Client: The target is an AraC effector-binding domain-containing protein: MQQPTPETNGYEPRIVSVQPSTTAVIRGTVEQADLPTFFDRSFGALVPAITGQGANITGPAFGLYHGGFGDPVDLEVGFPVDRHIDPEGDVVPSTLPAGRVARLTHAGAFDGLPASWDRLCTWADEQGLTPARSMWEVYVTEPSPDMNPDDLRVELNLPVQG

The starting minibinder is: SNWREWGLQYGIMYLAERILPEYDVDELSDPYEVMREFLSEYLEERGIEVPEKRFEQLVRQLLRRARSLKRRRRRR

Predicted structure:
């Protein structure tokens, strides 16, 4: 298990070894313009479905993007869970990528998130690593209109080979 | 509710990056009102309701992003 390092928030890309995970997700191919409603509906449905089956959420919500951030966006949103769940409506069992992952924690307002992704991707290239097509964000802080923008934390994860 | 806020940030990015580059913000006589109209139409078409104070904040955010973008005039 990789040792936790002092939090340097958004500026310290590193390689971590990620263990296999069990998740519950909703998948979508979503026009960028419709992401607000997709996020709202999906997370509203996920929690009751997970808890209604007796499973426990074991970490923050995430979004996994297949093929990057295009239009439409091909994504899964969901939670890690402590056991496999059965399909229920749009909620299905899934996993997150495992193995070597380039990781960076974004700290600051949402509009800096693209720059943080660019920094992580550039860093991985400088290390001679080959990124996968999929990438995911862990929403360490739950978004809120009342939140101080500087308190936003998003963990960025880019699976890599090399 | 709170997750709608996250999606709204992606919506602002969408408007600023995909829709608004067809406009030269520096040539508008009332840029704030233009942003307001676009955001209002965007939210209404999607059935998204936000408090008036939050709406004004989002308009200001949209205007800031529109002004900061270097690649404004993309053809479709």
């Amino acid at each position: 298990m990789q040792q936790p390092t002092p939090e340097t928030n958004g500026y310290e890309p590193r390689i971590v070894s990620v263990q296999p995970s069990t998740t519950a997700v909703i998948r979508g191919t979503v026009e960028q313009a419709d992401l607000p409603t997709f996020f709202d509906r999906s997370f509203g449905a996920l929690v009751p479905a997970i808890t209604g089956q007796g499973a426990n959420i074991t970490g923050p919500a995430f979004g996994l993007y297949h093929g990057g951030f295009g239009d439409p966006v091909d994504l899964e949103v969901g939670f890690p869970v402590d056991r496999h769940i059965d399909p229920e409506g749009d909620v299905v069992p899934s996993t997150l990528p495992a193995g070597r992952v380039a990781r960076l924690t974004h700290a600051g307002a949402f509009d800096g998130l693209p720059a943080s992704w660019d920094r992580l991707c550039t860093w991985a290239d400088e290390q001679g690593l080959t990124p996968a097509r999929s990438m995911w964000e862990v929403y360490v802080t739950e978004p809120s209109p009342d939140m101080n923008p500087d308190d936003l934390r998003v963990e960025l994860n880019l699976p890599v080979q090399g | 509710s709170n997750w709608r806020e996250w999606g709204l940030q992606y919506g602002i990015m969408y408007l600023a990056e995909r829709i608004l580059p067809e406009y030269d913000v520096d040539e508008l006589s009332d840029p704030y009102e233009v942003m307001r109209e676009f955001l209002s139409e965007y939210l209404e078409e999607r059935g998204i309701e936000v408090p008036e104070k939050r709406f004004e904040q989002l308009v200001r955010q949209l205007l800031r992003r529109a002004r900061s973008l270097k690649r404004r005039r993309r053809r479709r």

Consultant: Every structure here is predicted, and every binding outcome is inferred from those models rather than measured.

Client: What does the binder mutation Tyr42Arg do?

Consultant: Predicted binding is reduced. Tyr42, in helix 2, rests against the target's Ala33 and hydrogen-bonds to its backbone. With arginine the binder cannot be placed reliably, perhaps because a flexible, charged chain replaces that ring poorly. The starting design remains the baseline.

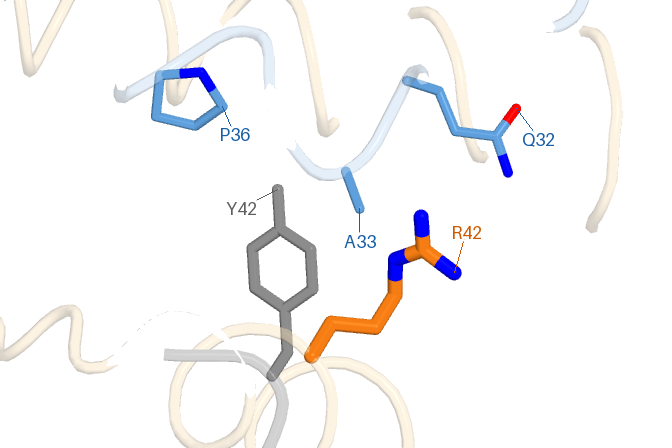
Tyr42Arg near target Gln32, Ala33 and Pro36, with the old side chain gray, the new one orange and target residues blue. The close-ups each come from a single predicted structure, whose polar contacts are dashed; only those that persist from model to model count as bonds in the text.

Client: And Arg4Trp, in helix 1?

Consultant: Predicted binding is essentially unchanged, so the baseline stays. Tryptophan still touches the target's Asp40 but cannot form arginine's salt bridge with it, suggesting that this charge pair is dispensable.

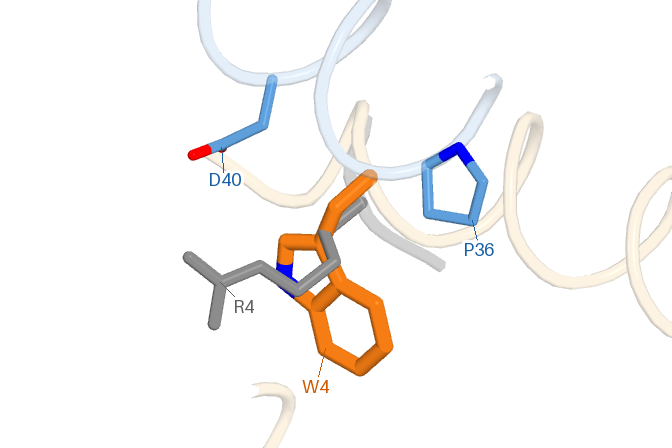
Arg4Trp beside target Pro36 and Asp40.

Client: What about Leu8Asp with Arg54Ala?

Consultant: The pair underperforms in silico. Leu8 lies against target Pro36, and Arg54, in helix 3, against target Pro145. Putting a charge beside one proline or withdrawing from the other could hurt, but the new arrangement is too uncertain to say which.

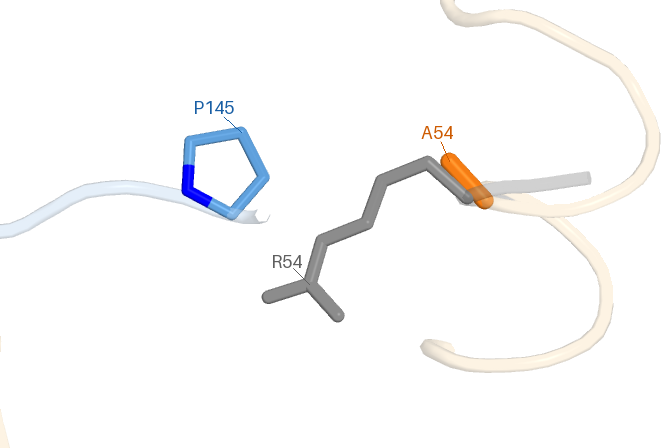
Arg54Ala near target Pro145, with the variant laid onto the earlier design's pose.

Client: How does Trp3Ile fare?

Consultant: The modelled interaction gets weaker. The binder's Trp3 spans target Phe43, Ala61, Tyr139, Glu142 and Pro143. Isoleucine is probably too small to cover that surface, and no dependable binding mode emerges.

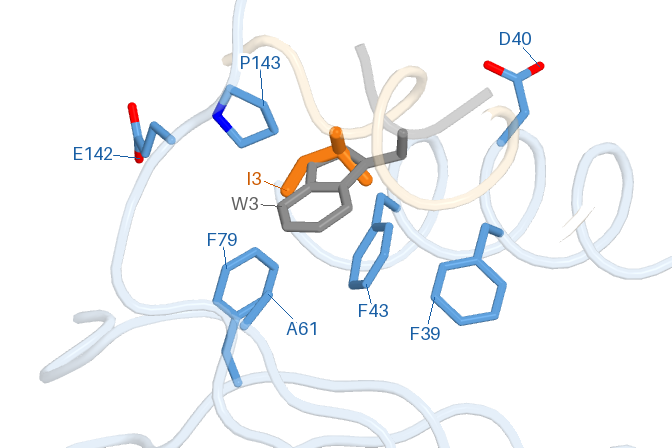
Trp3Ile among target Phe43, Ala61, Glu142 and Pro143.

Client: And Gly7Ala?

Consultant: It is predicted to impair binding. Gly7 only grazes the target's Leu35 and Pro36. An added methyl group may crowd the approach of helix 1, though the mutant's placement is unresolved.

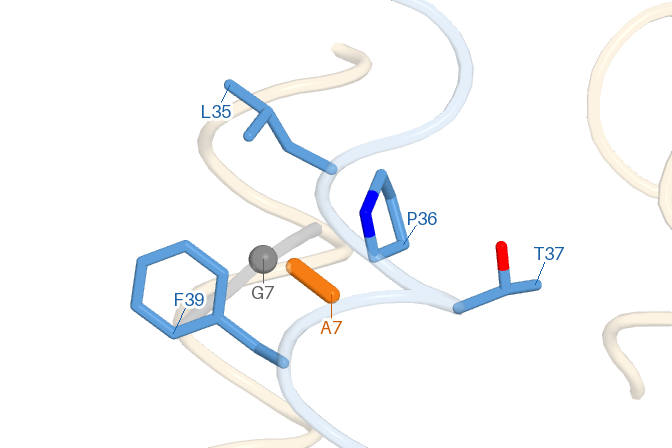
Gly7Ala near target Leu35 and Pro36, superimposed on the earlier pose.

Client: What happens with Ile48Gln?

Consultant: This design is expected to be a weaker binder. From a binder loop, Ile48 contacts target Pro36 and Thr37. Glutamine yields no trustworthy complex, plausibly because its polar amide suits that contact less well.

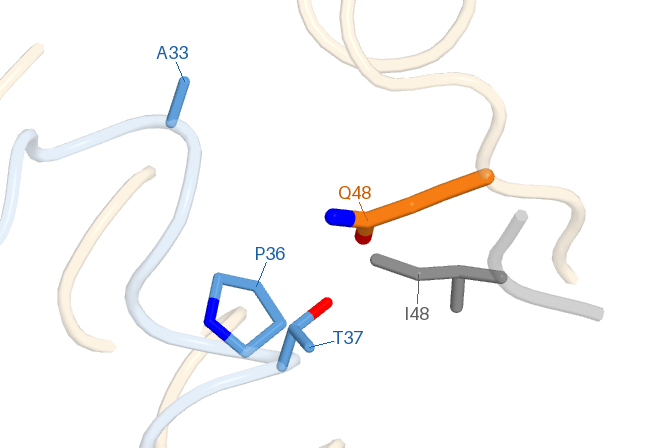
Ile48Gln beside target Ala33, Pro36 and Thr37.

Client: Suppose Gln9Val and Tyr10Lys come together?

Consultant: Predicted binding drops. Both original residues touch target Phe110, and Tyr10 also meets target Leu35 and Phe69 while hydrogen-bonding to Tyr65 and Glu137. The new contacts are uncertain, and neither mutation can be blamed alone.

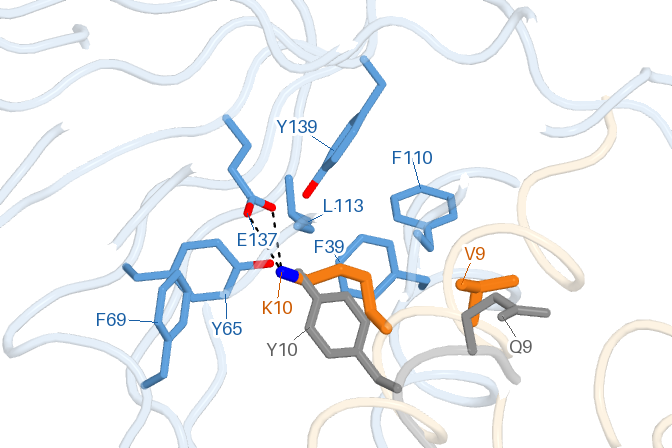
Gln9Val and Tyr10Lys near target Tyr65, Phe110 and Glu137.

Client: And Tyr10Phe by itself?

Consultant: It underperforms in silico. Phenylalanine keeps the ring but lacks the hydroxyl that bonds to target Tyr65 and Glu137. The binder no longer settles convincingly, so this baseline may depend on those bonds.

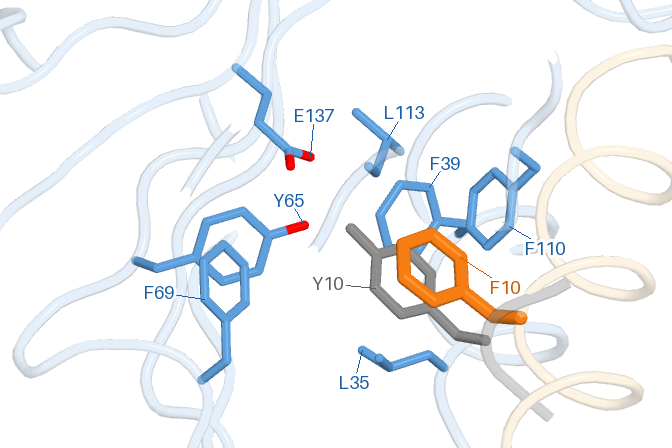
Tyr10Phe among target Leu35, Tyr65, Phe69 and Glu137.

Client: What does Glu5Lys do?

Consultant: It weakens the modelled interaction. The binder's Glu5 leans on target Pro145 without a salt bridge, and the lysine version has no reliable placement. The contacts don't explain the cost of reversing this charge.

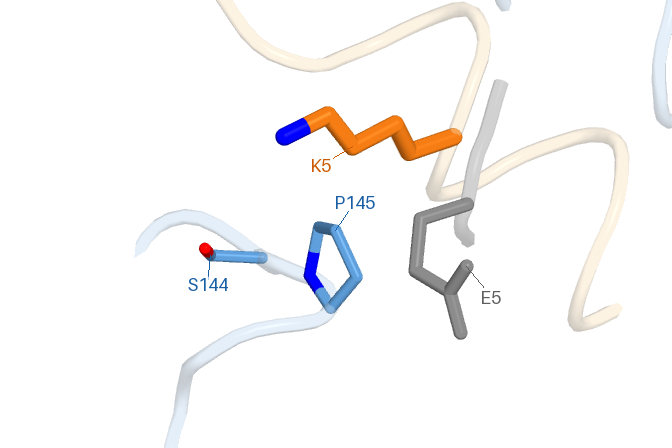
Glu5Lys near target Ser144 and Pro145, overlaid on the earlier pose.

Client: How about Gln9Ile plus Arg46Trp?

Consultant: Together they are predicted to impair binding. Gln9 touches target Phe110, while Arg46, in helix 2, bonds to the backbone of target Ala33 and forms a salt bridge with Asp34. Tryptophan cannot keep that charge pair, but the complex is poorly defined and either mutation could be responsible.

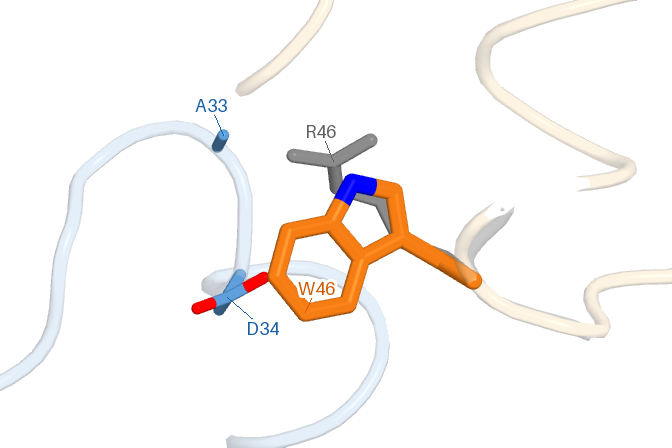
Arg46Trp near target Ala33 and Asp34, set onto the earlier pose.

Client: And Trp6Ile with Gln9Asn?

Consultant: Predicted binding is greatly improved, and this becomes the baseline. Ile6 keeps tryptophan's contacts with target Phe39, Phe110, Tyr139 and Pro143 but gives up Leu113, Leu152 and Val154. Asn9 still touches target Phe110, and the binder's Trp3 now reaches target Phe79. Smaller side chains may let helix 1 seat more comfortably, though the credit belongs to the pair.

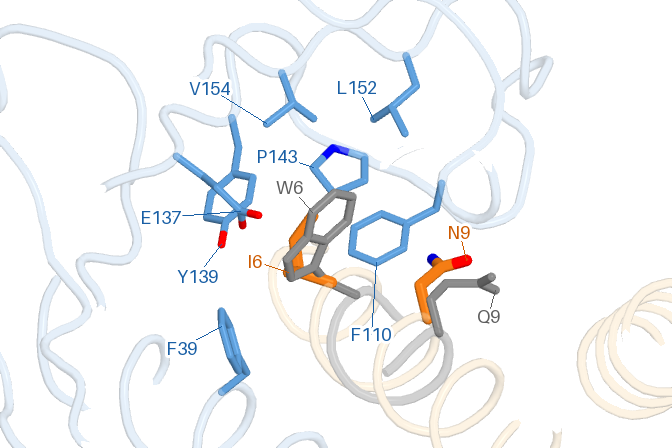
Trp6Ile and Gln9Asn among target Phe39, Phe110, Tyr139 and Pro143.

Client: From there, what do Glu5Asp and Arg75Lys do?

Consultant: They leave predicted binding about level and are not kept. Glu5 touches target Pro143, Ser144 and Pro145, whereas the shorter aspartate retains the charge and reaches only Pro143. Binder position 75, in helix 3, makes no lasting contact either way.

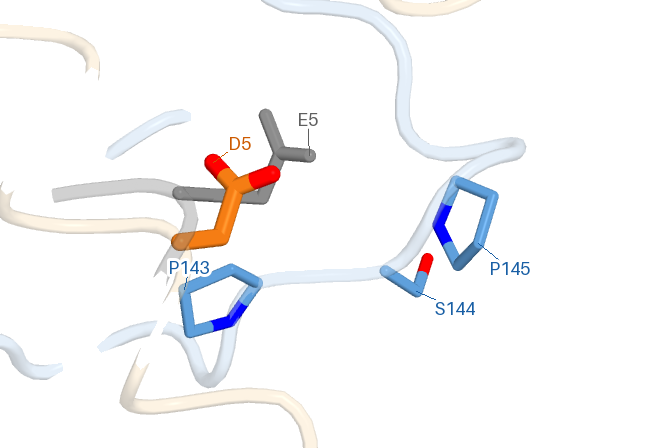
Glu5Asp beside target Pro143, Ser144 and Pro145.

Client: What about Tyr10Lys on this baseline?

Consultant: The modelled interaction is about as strong as before. Tyrosine's hydrogen bonds to target Tyr65 and Glu137 give way to a salt bridge with Glu137. Lysine still touches target Leu35, though not Phe39 or Phe110, so the charge pair may offset the lost ring. Tyr10 stays.

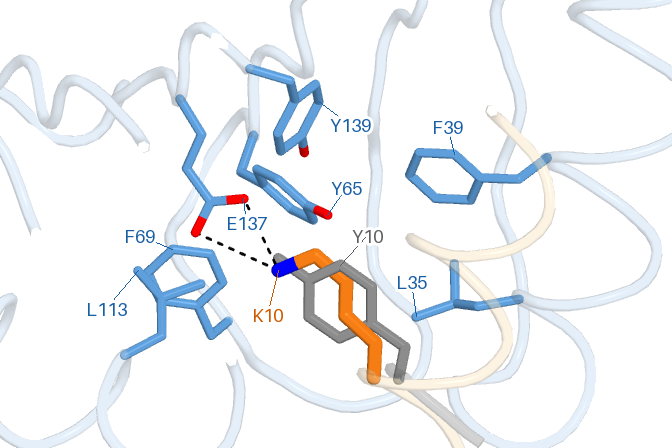
Tyr10Lys near target Leu35, Phe39, Tyr65 and Glu137.

Client: And Gly11Leu?

Consultant: It outperforms the baseline in silico and is carried forward. Glycine only brushes target Pro36, whereas leucine rests against target Gln32 and Ala33. It probably fills spare room, and may also steady helix 1, since leucine favors helices more than glycine does. Elsewhere, the binder's Ser1 gains hydrogen bonds to target Asp40.

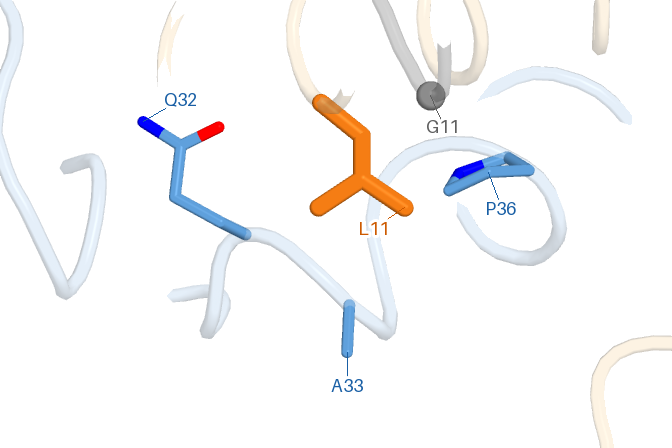
Gly11Leu beside target Gln32, Ala33 and Pro36.

Client: How does Arg54Leu fare?

Consultant: Predicted binding is reduced, so arginine stays. It reaches target Pro145, while leucine finds no consistent partner. Side-chain length may matter here, and new contacts elsewhere on helix 3 apparently don't compensate.

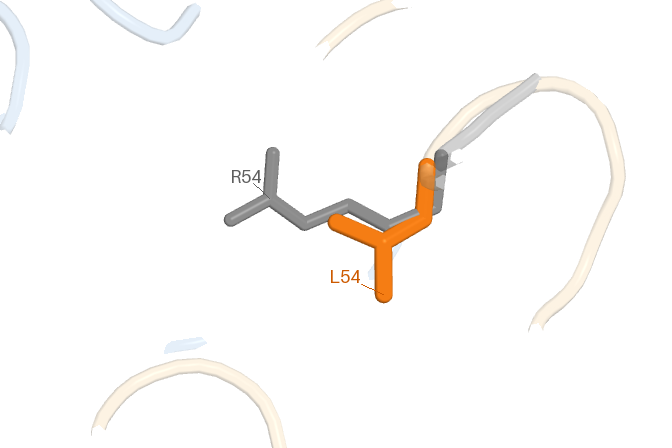
Arg54Leu with the old binder laid onto the new pose and no target residue near enough to draw.

Client: What of Tyr14Pro with Leu20Val?

Consultant: This design is expected to be a far weaker binder. Tyr14 contacts target Gln32 and hydrogen-bonds to Asp71, while proline scarcely reaches Gln32. Binder position 20 has no stable target contact before or after. Proline's disruption of helix 1 is the likelier cause, although it isn't isolated.

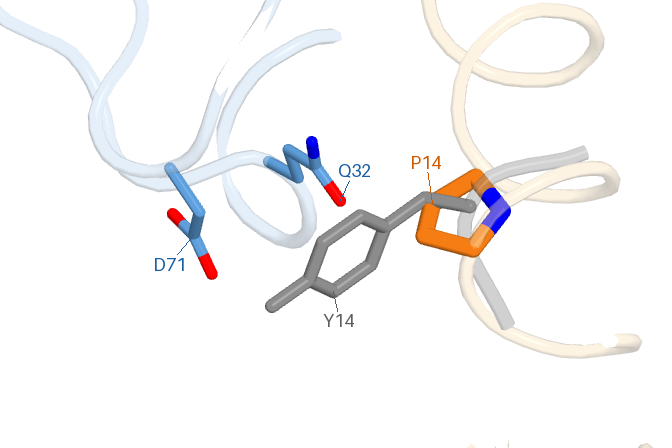
Tyr14Pro near target Gln32 and Asp71.

Client: And Asn9Asp with Met13Arg?

Consultant: The modelled interaction gets much weaker. Binder positions 9 and 13 still touch target Phe110 and Pro114, respectively, so lost contacts don't explain it. Both mutations put a charge against a nonpolar surface, where shedding water may be costly.

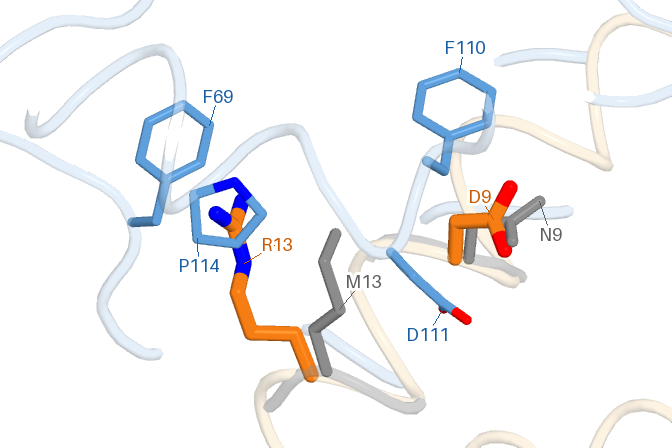
Asn9Asp and Met13Arg near target Phe110, Asp111 and Pro114.

Client: What does Tyr10Phe do on the present baseline?

Consultant: Predicted binding hardly changes, and tyrosine is retained. Phenylalanine loses the hydrogen bond to target Glu137 but keeps Phe69 and adds Leu35, Phe39 and Tyr65. That packing may compensate here. Since the same mutation underperforms in the starting design, the hydroxyl's value seems to depend on its surroundings.

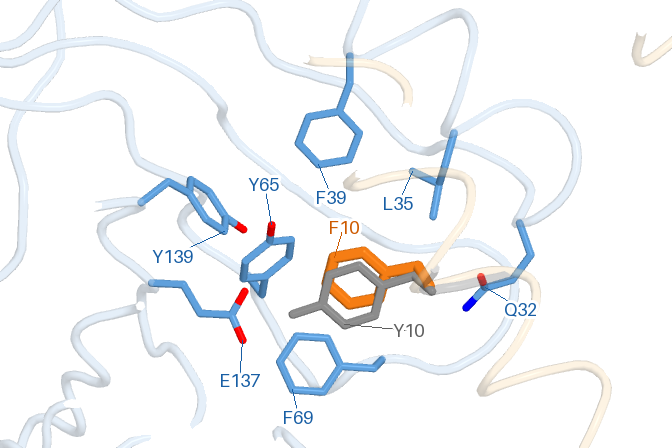
Tyr10Phe among target Leu35, Phe39, Tyr65, Phe69 and Glu137.

Client: Which design comes out best overall?

Consultant: The one carrying Trp6Ile, Gln9Asn and Gly11Leu, which has a confidently modelled interface and is predicted to bind far better than the start. Its sequence is: SNWREIGLNYLIMYLAERILPEYDVDELSDPYEVMREFLSEYLEERGIEVPEKRFEQLVRQLLRRARSLKRRRRRR

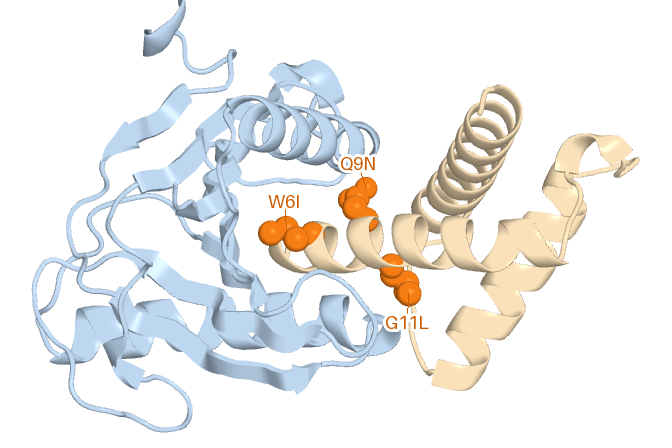
The whole final complex, with the target pale blue, the binder pale orange and side chains that differ from the start as orange spheres.

Client: So what does this target want from a binder?

Consultant: The predictions favor a largely nonpolar face on helix 1, laid against the target's aromatic residues and prolines. That means a broad tryptophan at binder position 3, isoleucine at 6 paired with neutral asparagine at 9 beside target Phe110, glycine rather than alanine at 7, and leucine at 11 against target Gln32 and Ala33. Position 10 tolerates lysine or phenylalanine in designs that already carry Ile6 and Asn9, and position 4 seems not to need its salt bridge.

Around that face, the models favor an acidic residue at binder position 5, tyrosine at 42, isoleucine at 48 and a long arginine at 54, although several of these preferences come only from the starting design. They argue against lysine at 5. With less certainty, because the mutations come in pairs, they also discourage proline at 14, tryptophan at 46, and charges at 8, 9 and 13, which face the target's Pro36, Phe110 and Pro114.